# Side-chain swaps in a minibinder for a short-chain dehydrogenase/reductase

The target is the short-chain dehydrogenase/reductase SDR from Synergistaceae bacterium.

Target sequence: MLYVVFKGGENAVSYCAAKGGVWNLTRAMAIDHGAQNIRVNCVCPGDIDTPLLRSECAQLGLDEKKFLAKCADGPLNRIGTPIDVAKAVFFYASDMSMWVTGSNLVVDGGGLA

Starting binder: DSDDDDIEVEKISEKLYIIKLSDGSVLPLLTKDEEIVKETVKLMKENYDLLKKSHKTIVIIPQ

Here is the predicted structure of the unmutated complex.
């Protein structure tokens, strides 16, 4: 739970379930906290090969090998890995992005295109 | 690969991790994906010199 924007604690609005809601939340938090020199950005991963993804595949009753093969079928011809996402997070955490706030970065190897 | 920088991570909830840097700054990561958090911490430890700024940032990772 991130309390910086919401203060309430009892309201888990940081969970804004809809993807569009997270993007709006990101921008609102960036606006609310810019004067405090706090940057707020969103990294939107595609399919990343993790235990979480495989658990979701199992919950949907899908064949794991075929599912992962489909995840690798994007323009960059491989499934994403946690390091692919971590590099985007690192960019936002570093001085390379000091003028970047309220932004959304899709990290999916082109899969959503 | 090896570093001596003191970067700590704390899981606050199912969807929130706090990465605390040695200079006292924090990076909240709003995500359920523990593997992304682990790789982020590893990358930050390996490249700590590139993070030598005391500024605050929040990164949201939906899903």
């Amino acid at each position: 739970m991130l309390y910086v924007v919401f203060k309430g604690g009892e309201n888990a609005v940081s969970y804004c379930a809809a993807k569009g809601g997270v993007w709006n939340l990101t921008r609102a938090m960036a606006i609310d906290h810019g004067a405090q020199n706090i940057r707020v950005n969103c990294v939107c991963p595609g399919d990343i090969d993790t235990p979480l993804l495989r658990s979701e595949c199992a919950q949907l009753g899908l064949d794991e090998k075929k599912f992962l093969a489909k995840c690798a079928d994007g323009p960059l011809n491989r499934i994403g890995t946690p390091i692919d996402v971590a590099k985007a997070v690192f960019f936002y955490a570093s001085d390379m992005s000091m003028w970047v706030t309220g932004s959304n970065l899709v990290v999916d190897g082109g899969g959503l295109a | 690969d090896s570093d001596d920088d003191d970067i700590e991570v704390e899981k606050i909830s199912e969807k929130l991790y706090i990465i605390k840097l040695s200079d006292g700054s924090v990076l909240p990561l709003l995500t359920k994906d523990e593997e992304i958090v682990k790789e982020t911490v590893k990358l930050m430890k390996e490249n700590y010199d590139l993070l030598k700024k005391s500024h605050k940032t929040i990164v949201i990772i939906p899903q």

All structures and binding effects described here are computed by a model, and none has been measured.

## The binder's helix and the end of its last strand

The prediction is that P28I+T40I strengthens binding, so this design becomes the incumbent, the one to beat. In the binder's helix, T40 rests only on target V89, whereas I40 also reaches target A86. Replacing a hydroxyl with hydrocarbon plausibly suits this nonpolar patch. Binder position 28, on a strand, has no lasting target contact before or after, though this pair alone cannot assign the credit.

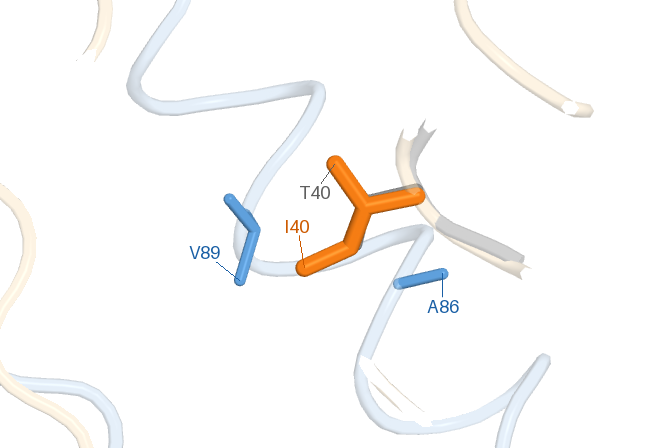
Binder swap T40I beside target A86 and V89, with the old side chain in gray, the new one in orange and target residues in blue. Throughout, dashed lines are the polar contacts of just the one model drawn; a bond that most other predictions lack is treated as absent in the text.

As for L27I+L51S, predicted binding suffers, and the incumbent stays. Binder L51, at the end of the helix, lies against target F90, A93 and S94, and the small, polar serine gives up all of them. On a binder strand, residue 27 shifts from target A93 to V89. The lost leucine packing is the likelier cost.

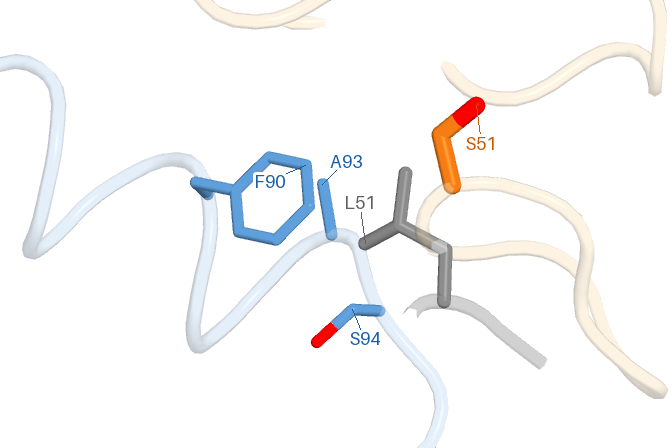
Binder swap L51S with target F90, A93 and S94.

Compared with the incumbent, the binder carrying N47V+P62K shows a loss of predicted affinity and is set aside. Binder helix position 47 touches target F90 as either residue. On the last strand, P62 contacts target V22, C42 and C44. Lysine keeps V22 and adds a backbone hydrogen bond with target V43, but leaves the cysteines. Its long, charged side chain may fit poorly here, although V47 could also be responsible.

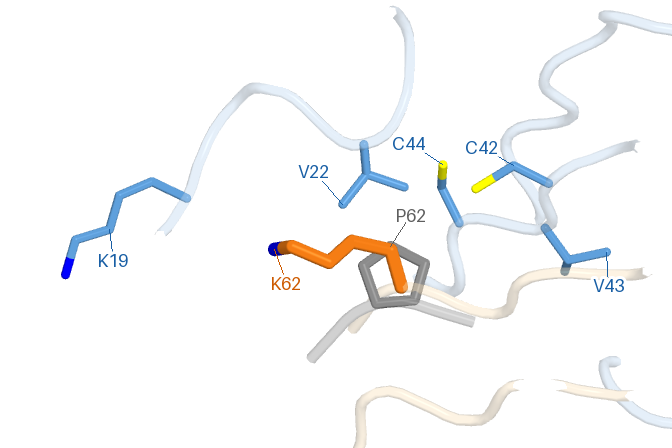
Binder swap P62K with target K19, V22, C42, V43 and C44.

With P62A, the binder may well hold the target more tightly, the model suggests, and this design takes over as incumbent. Alanine also keeps target V22, leaves the cysteines and bonds to the backbone of target V43, and its own backbone hydrogen-bonds to target K19. Proline lacks the amide hydrogen needed to donate such a strand-pairing bond. Alanine probably helps by supplying it without lysine's bulk or charge.

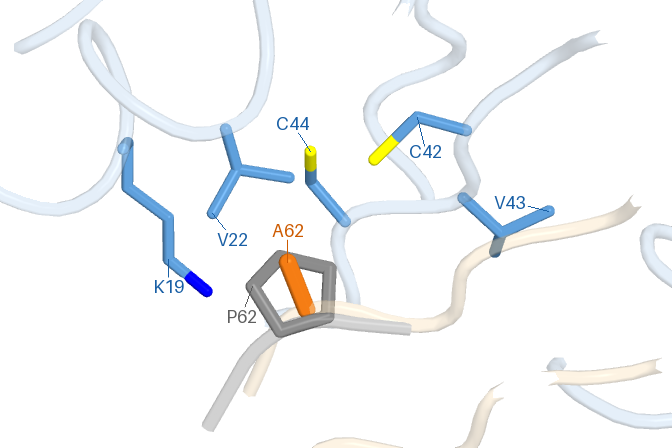
Binder swap P62A with target K19, V22, C42, V43 and C44.

## The edge of the helix and the nearby loops

Against this target, K42R makes for an essentially unchanged binder in the model, and the incumbent keeps K42. This binder helix position has no steady target contact as lysine and only grazes target I83 as arginine. Exchanging one positive side chain for another at the margin appears to matter little.

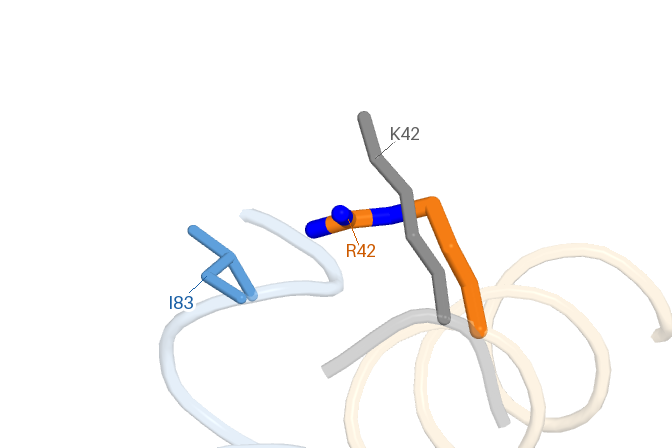
Binder swap K42R near target I83.

The expectation is that K32R+L51I+K56E weakens binding greatly, so none is kept. In a binder loop, R32 goes beyond lysine's faint touch on target L52, packing against it and forming a salt bridge with target E56. Binder I51 holds target F90 and S94 but loses A93. Binder strand position 56 keeps its backbone bond with target R39 despite the charge reversal. Binder K53 and T57, however, lose hydrogen bonds to the backbone of target A93 and Y92, respectively. Disruption around A93 may outweigh the salt bridge, but no single swap can be blamed.

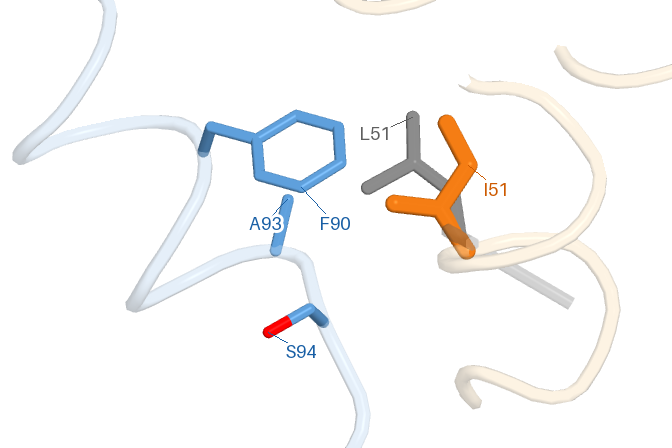
Binder swap L51I with target F90, A93 and S94.

When it comes to K52P, modelled binding declines, and the swap is dropped. In the loop after the binder's helix, K52 only brushes target D95, while proline settles against target S94. Yet neighbouring binder K53 loses its hydrogen bond to the backbone of target A93. Proline's constrained backbone may reshape a loop that was already well placed.

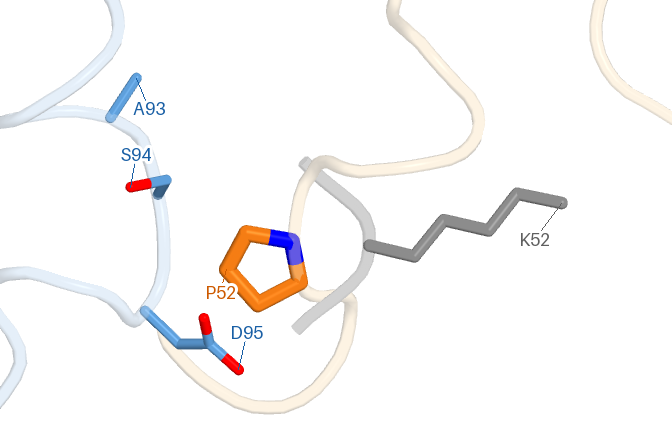
Binder swap K52P with target A93, S94 and D95.

Relative to the incumbent, the binder carrying K53P has lower computed affinity and is not retained. Binder K53 packs against target A93 and hydrogen-bonds to its backbone, whereas proline merely skims target A93, S94 and D95. Binder S54 gains a hydrogen bond to target D95, but binder H55 and T57 lose side-chain contact with target R39. Proline seems to unsettle the approach to the last strand.

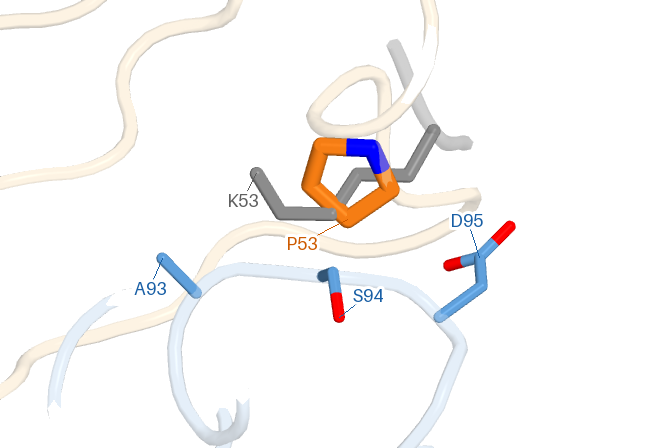
Binder swap K53P with target A93, S94 and D95.

With D33A+I36L+L51M, the binder is expected to grip less firmly, leaving the incumbent in place. In the loop before the helix, binder D33 hydrogen-bonds to target T50 and packs against T50 and L52; alanine keeps only a faint touch on L52. In the binder's helix, L36 retains target V85 but trades I48 for P82, and M51 retains target F90 and A93 but loses S94. Any of these changes could contribute.

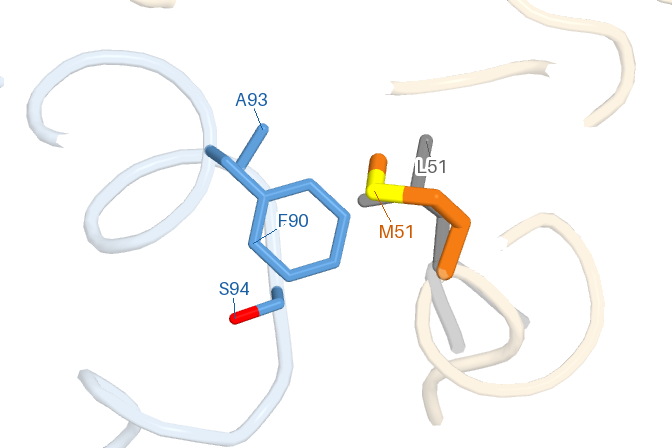
Binder swap L51M with target F90, A93 and S94.

## The paired strand and the helix beside it

I40T+I60H makes for a poorer predicted binder, and both swaps are discarded. Restoring binder T40 gives up target A86. On the last strand, binder H60 preserves the backbone bonds with target N41 and V43, but its side chain contacts target V22 instead of C42. Both swaps put a more polar group among largely nonpolar neighbours, which may explain the decline.

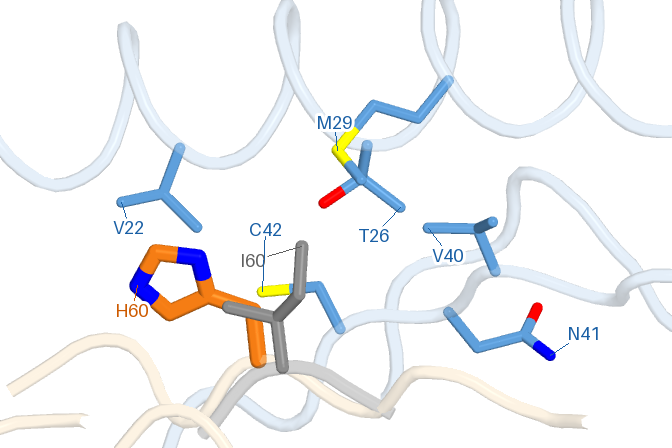
Binder swap I60H with target V22, T26, M29, V40, N41 and C42.

The forecast is that H55F+Q63D weakens binding, so the incumbent stands. In the loop leading into the last strand, binder H55 packs against target N37 and R39 and hydrogen-bonds to R39. Phenylalanine's ring cannot make that bond and finds no stable contact. At the binder's tail, Q63 lightly touches target K19, P45, G46 and I48, and aspartate grazes only P45. Losing the histidine looks the more probable cause.

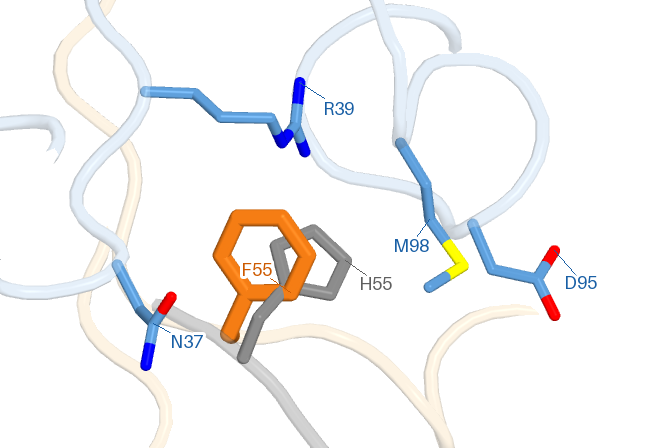
Binder swap H55F with target N37, R39, D95 and M98.

In the case of E35S+T57V+I61M, predicted binding improves, and all three swaps enter the new incumbent. In the binder's helix, S35 keeps target T50 and releases P51. On the last strand, V57 still packs against target R39 and A93 but gives up threonine's hydrogen bonds to the backbone of R39 and Y92. Binder M61 keeps target P45 and exchanges V89 for V43 and V85. Flexible methionine may fill this nonpolar site better, though the swaps share the credit.

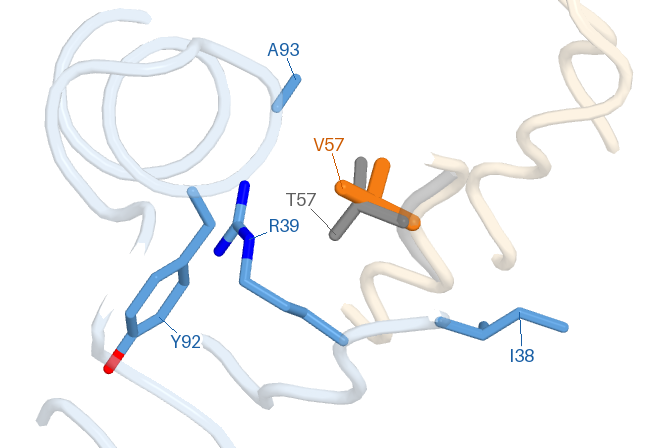
Binder swap T57V with target I38, R39, Y92 and A93.

Next to the incumbent, the binder carrying S35E+M61I loses predicted affinity and is rejected. These reversions leave V57 in place. Binder position 35 touches target T50 either way, while I61 returns to target P45 and V89, abandoning V43 and V85. At least one of S35 and M61 therefore seems to matter, and the contacts point toward M61.

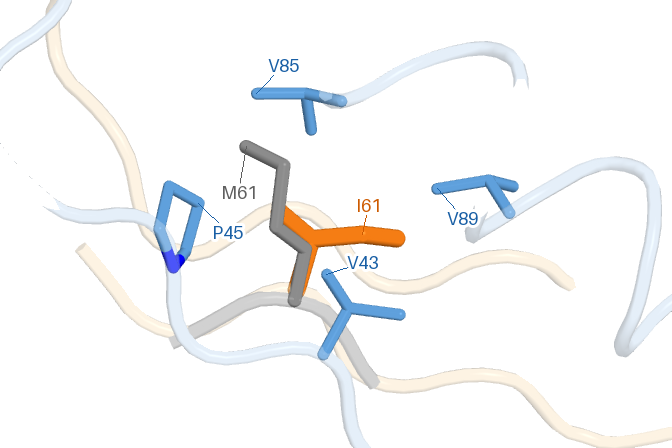
Binder swap M61I with target V43, P45, V85 and V89.

## Packing along the helix and strand

With I40T alone, the model suggests the binder may well attach less avidly, so I40 stays. Threonine again touches target V89 without reaching A86. Nearby, binder D33 loses its hydrogen bond to target T50, and binder I36 loses target I48. This isolated reversion supports the idea that isoleucine helps seat the helix.

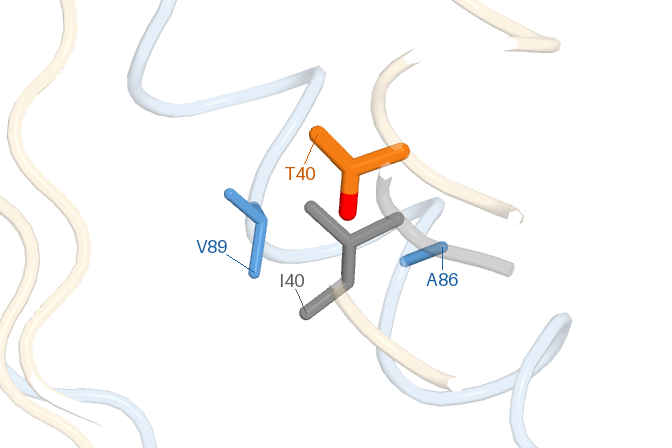
Binder swap I40T with target A86 and V89.

On its own, I60H makes for a far worse binder in the prediction and is not adopted. The backbone bonds with target N41 and V43 survive, and this time histidine packs against target L25 and C42 and hydrogen-bonds to target T26. Elsewhere, binder M61 loses target V85 and binder K53 loses its bond to target A93. A new hydrogen bond may not repay the cost of fitting a polar ring into a site suited to isoleucine.

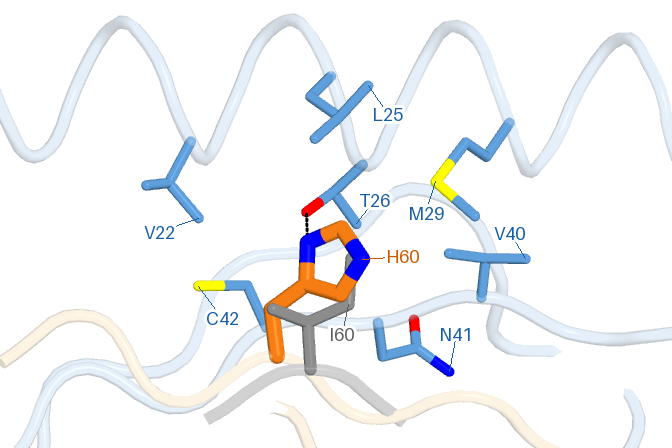
Binder swap I60H with target V22, L25, T26, M29, V40, N41 and C42.

The model's estimate is that M44R+M61I weakens binding sharply, and the incumbent is kept. Binder helix position 44 only grazes target F90 as either residue. Binder I61 touches target P45, V85 and V89 but loses V43, and binder K53 again loses its bond to target A93. These contacts do not readily explain so large a drop. Arginine's charge beside the nonpolar face may contribute, but it is not tested alone.

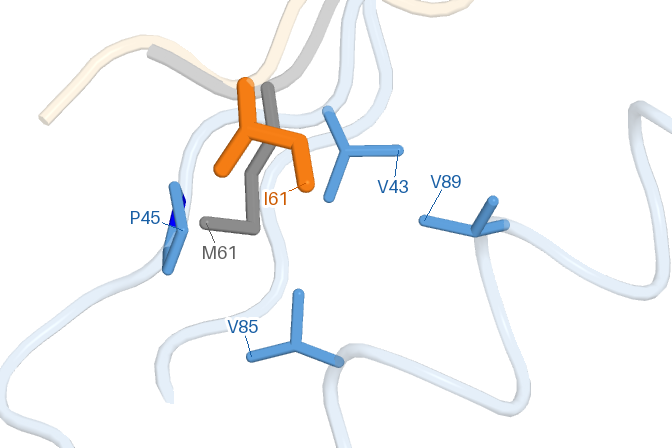
Binder swap M61I with target V43, P45, V85 and V89.

## What the target asks of a binder

The best design carries P28I+E35S+T40I+T57V+I61M+P62A. It is predicted to bind far better than the starting binder, and the model is confident in its interface.

Final binder: DSDDDDIEVEKISEKLYIIKLSDGSVLILLTKDESIVKEIVKLMKENYDLLKKSHKVIVIMAQ

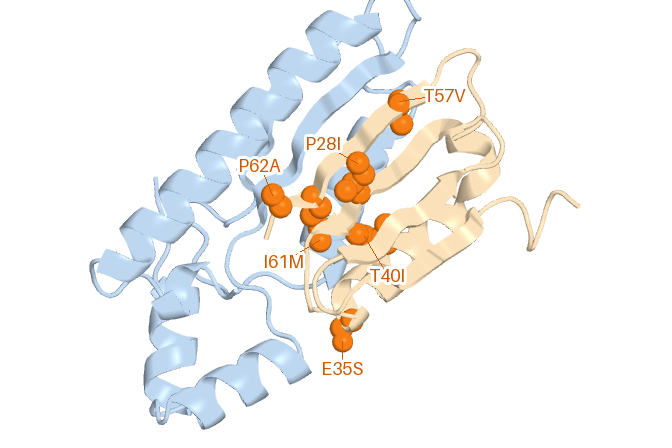
The whole final complex, with the target in pale blue, the binder in pale orange and side chains that differ from the start as orange spheres.

The predictions favor a binder strand that pairs with the target's own, with the backbones of binder positions 56, 58, 60 and 62 bonding to target N37, R39, N41 and V43. Its side chains are best kept nonpolar, with isoleucine at 60 and a small residue with a free amide hydrogen, alanine, at 62. Binder M61 and V57 fit this pattern, though neither is tested singly against an incumbent.

They also favor a hydrophobic helix face. Binder I36, I40, L43 and L51 cover the target surface from P82 to S94, with isoleucine at 40 the best supported choice. Every design replacing L51 fares worse, although always alongside other swaps.

Around these surfaces, the models favor keeping binder D33, K53 and H55, which hydrogen-bond to target T50, A93 and R39, respectively. They argue against proline at binder positions 52, 53 and 62, histidine at 60 and threonine at 40. A new salt bridge or hydrogen bond does not guarantee better predicted binding when the packing and bonds around it are disturbed.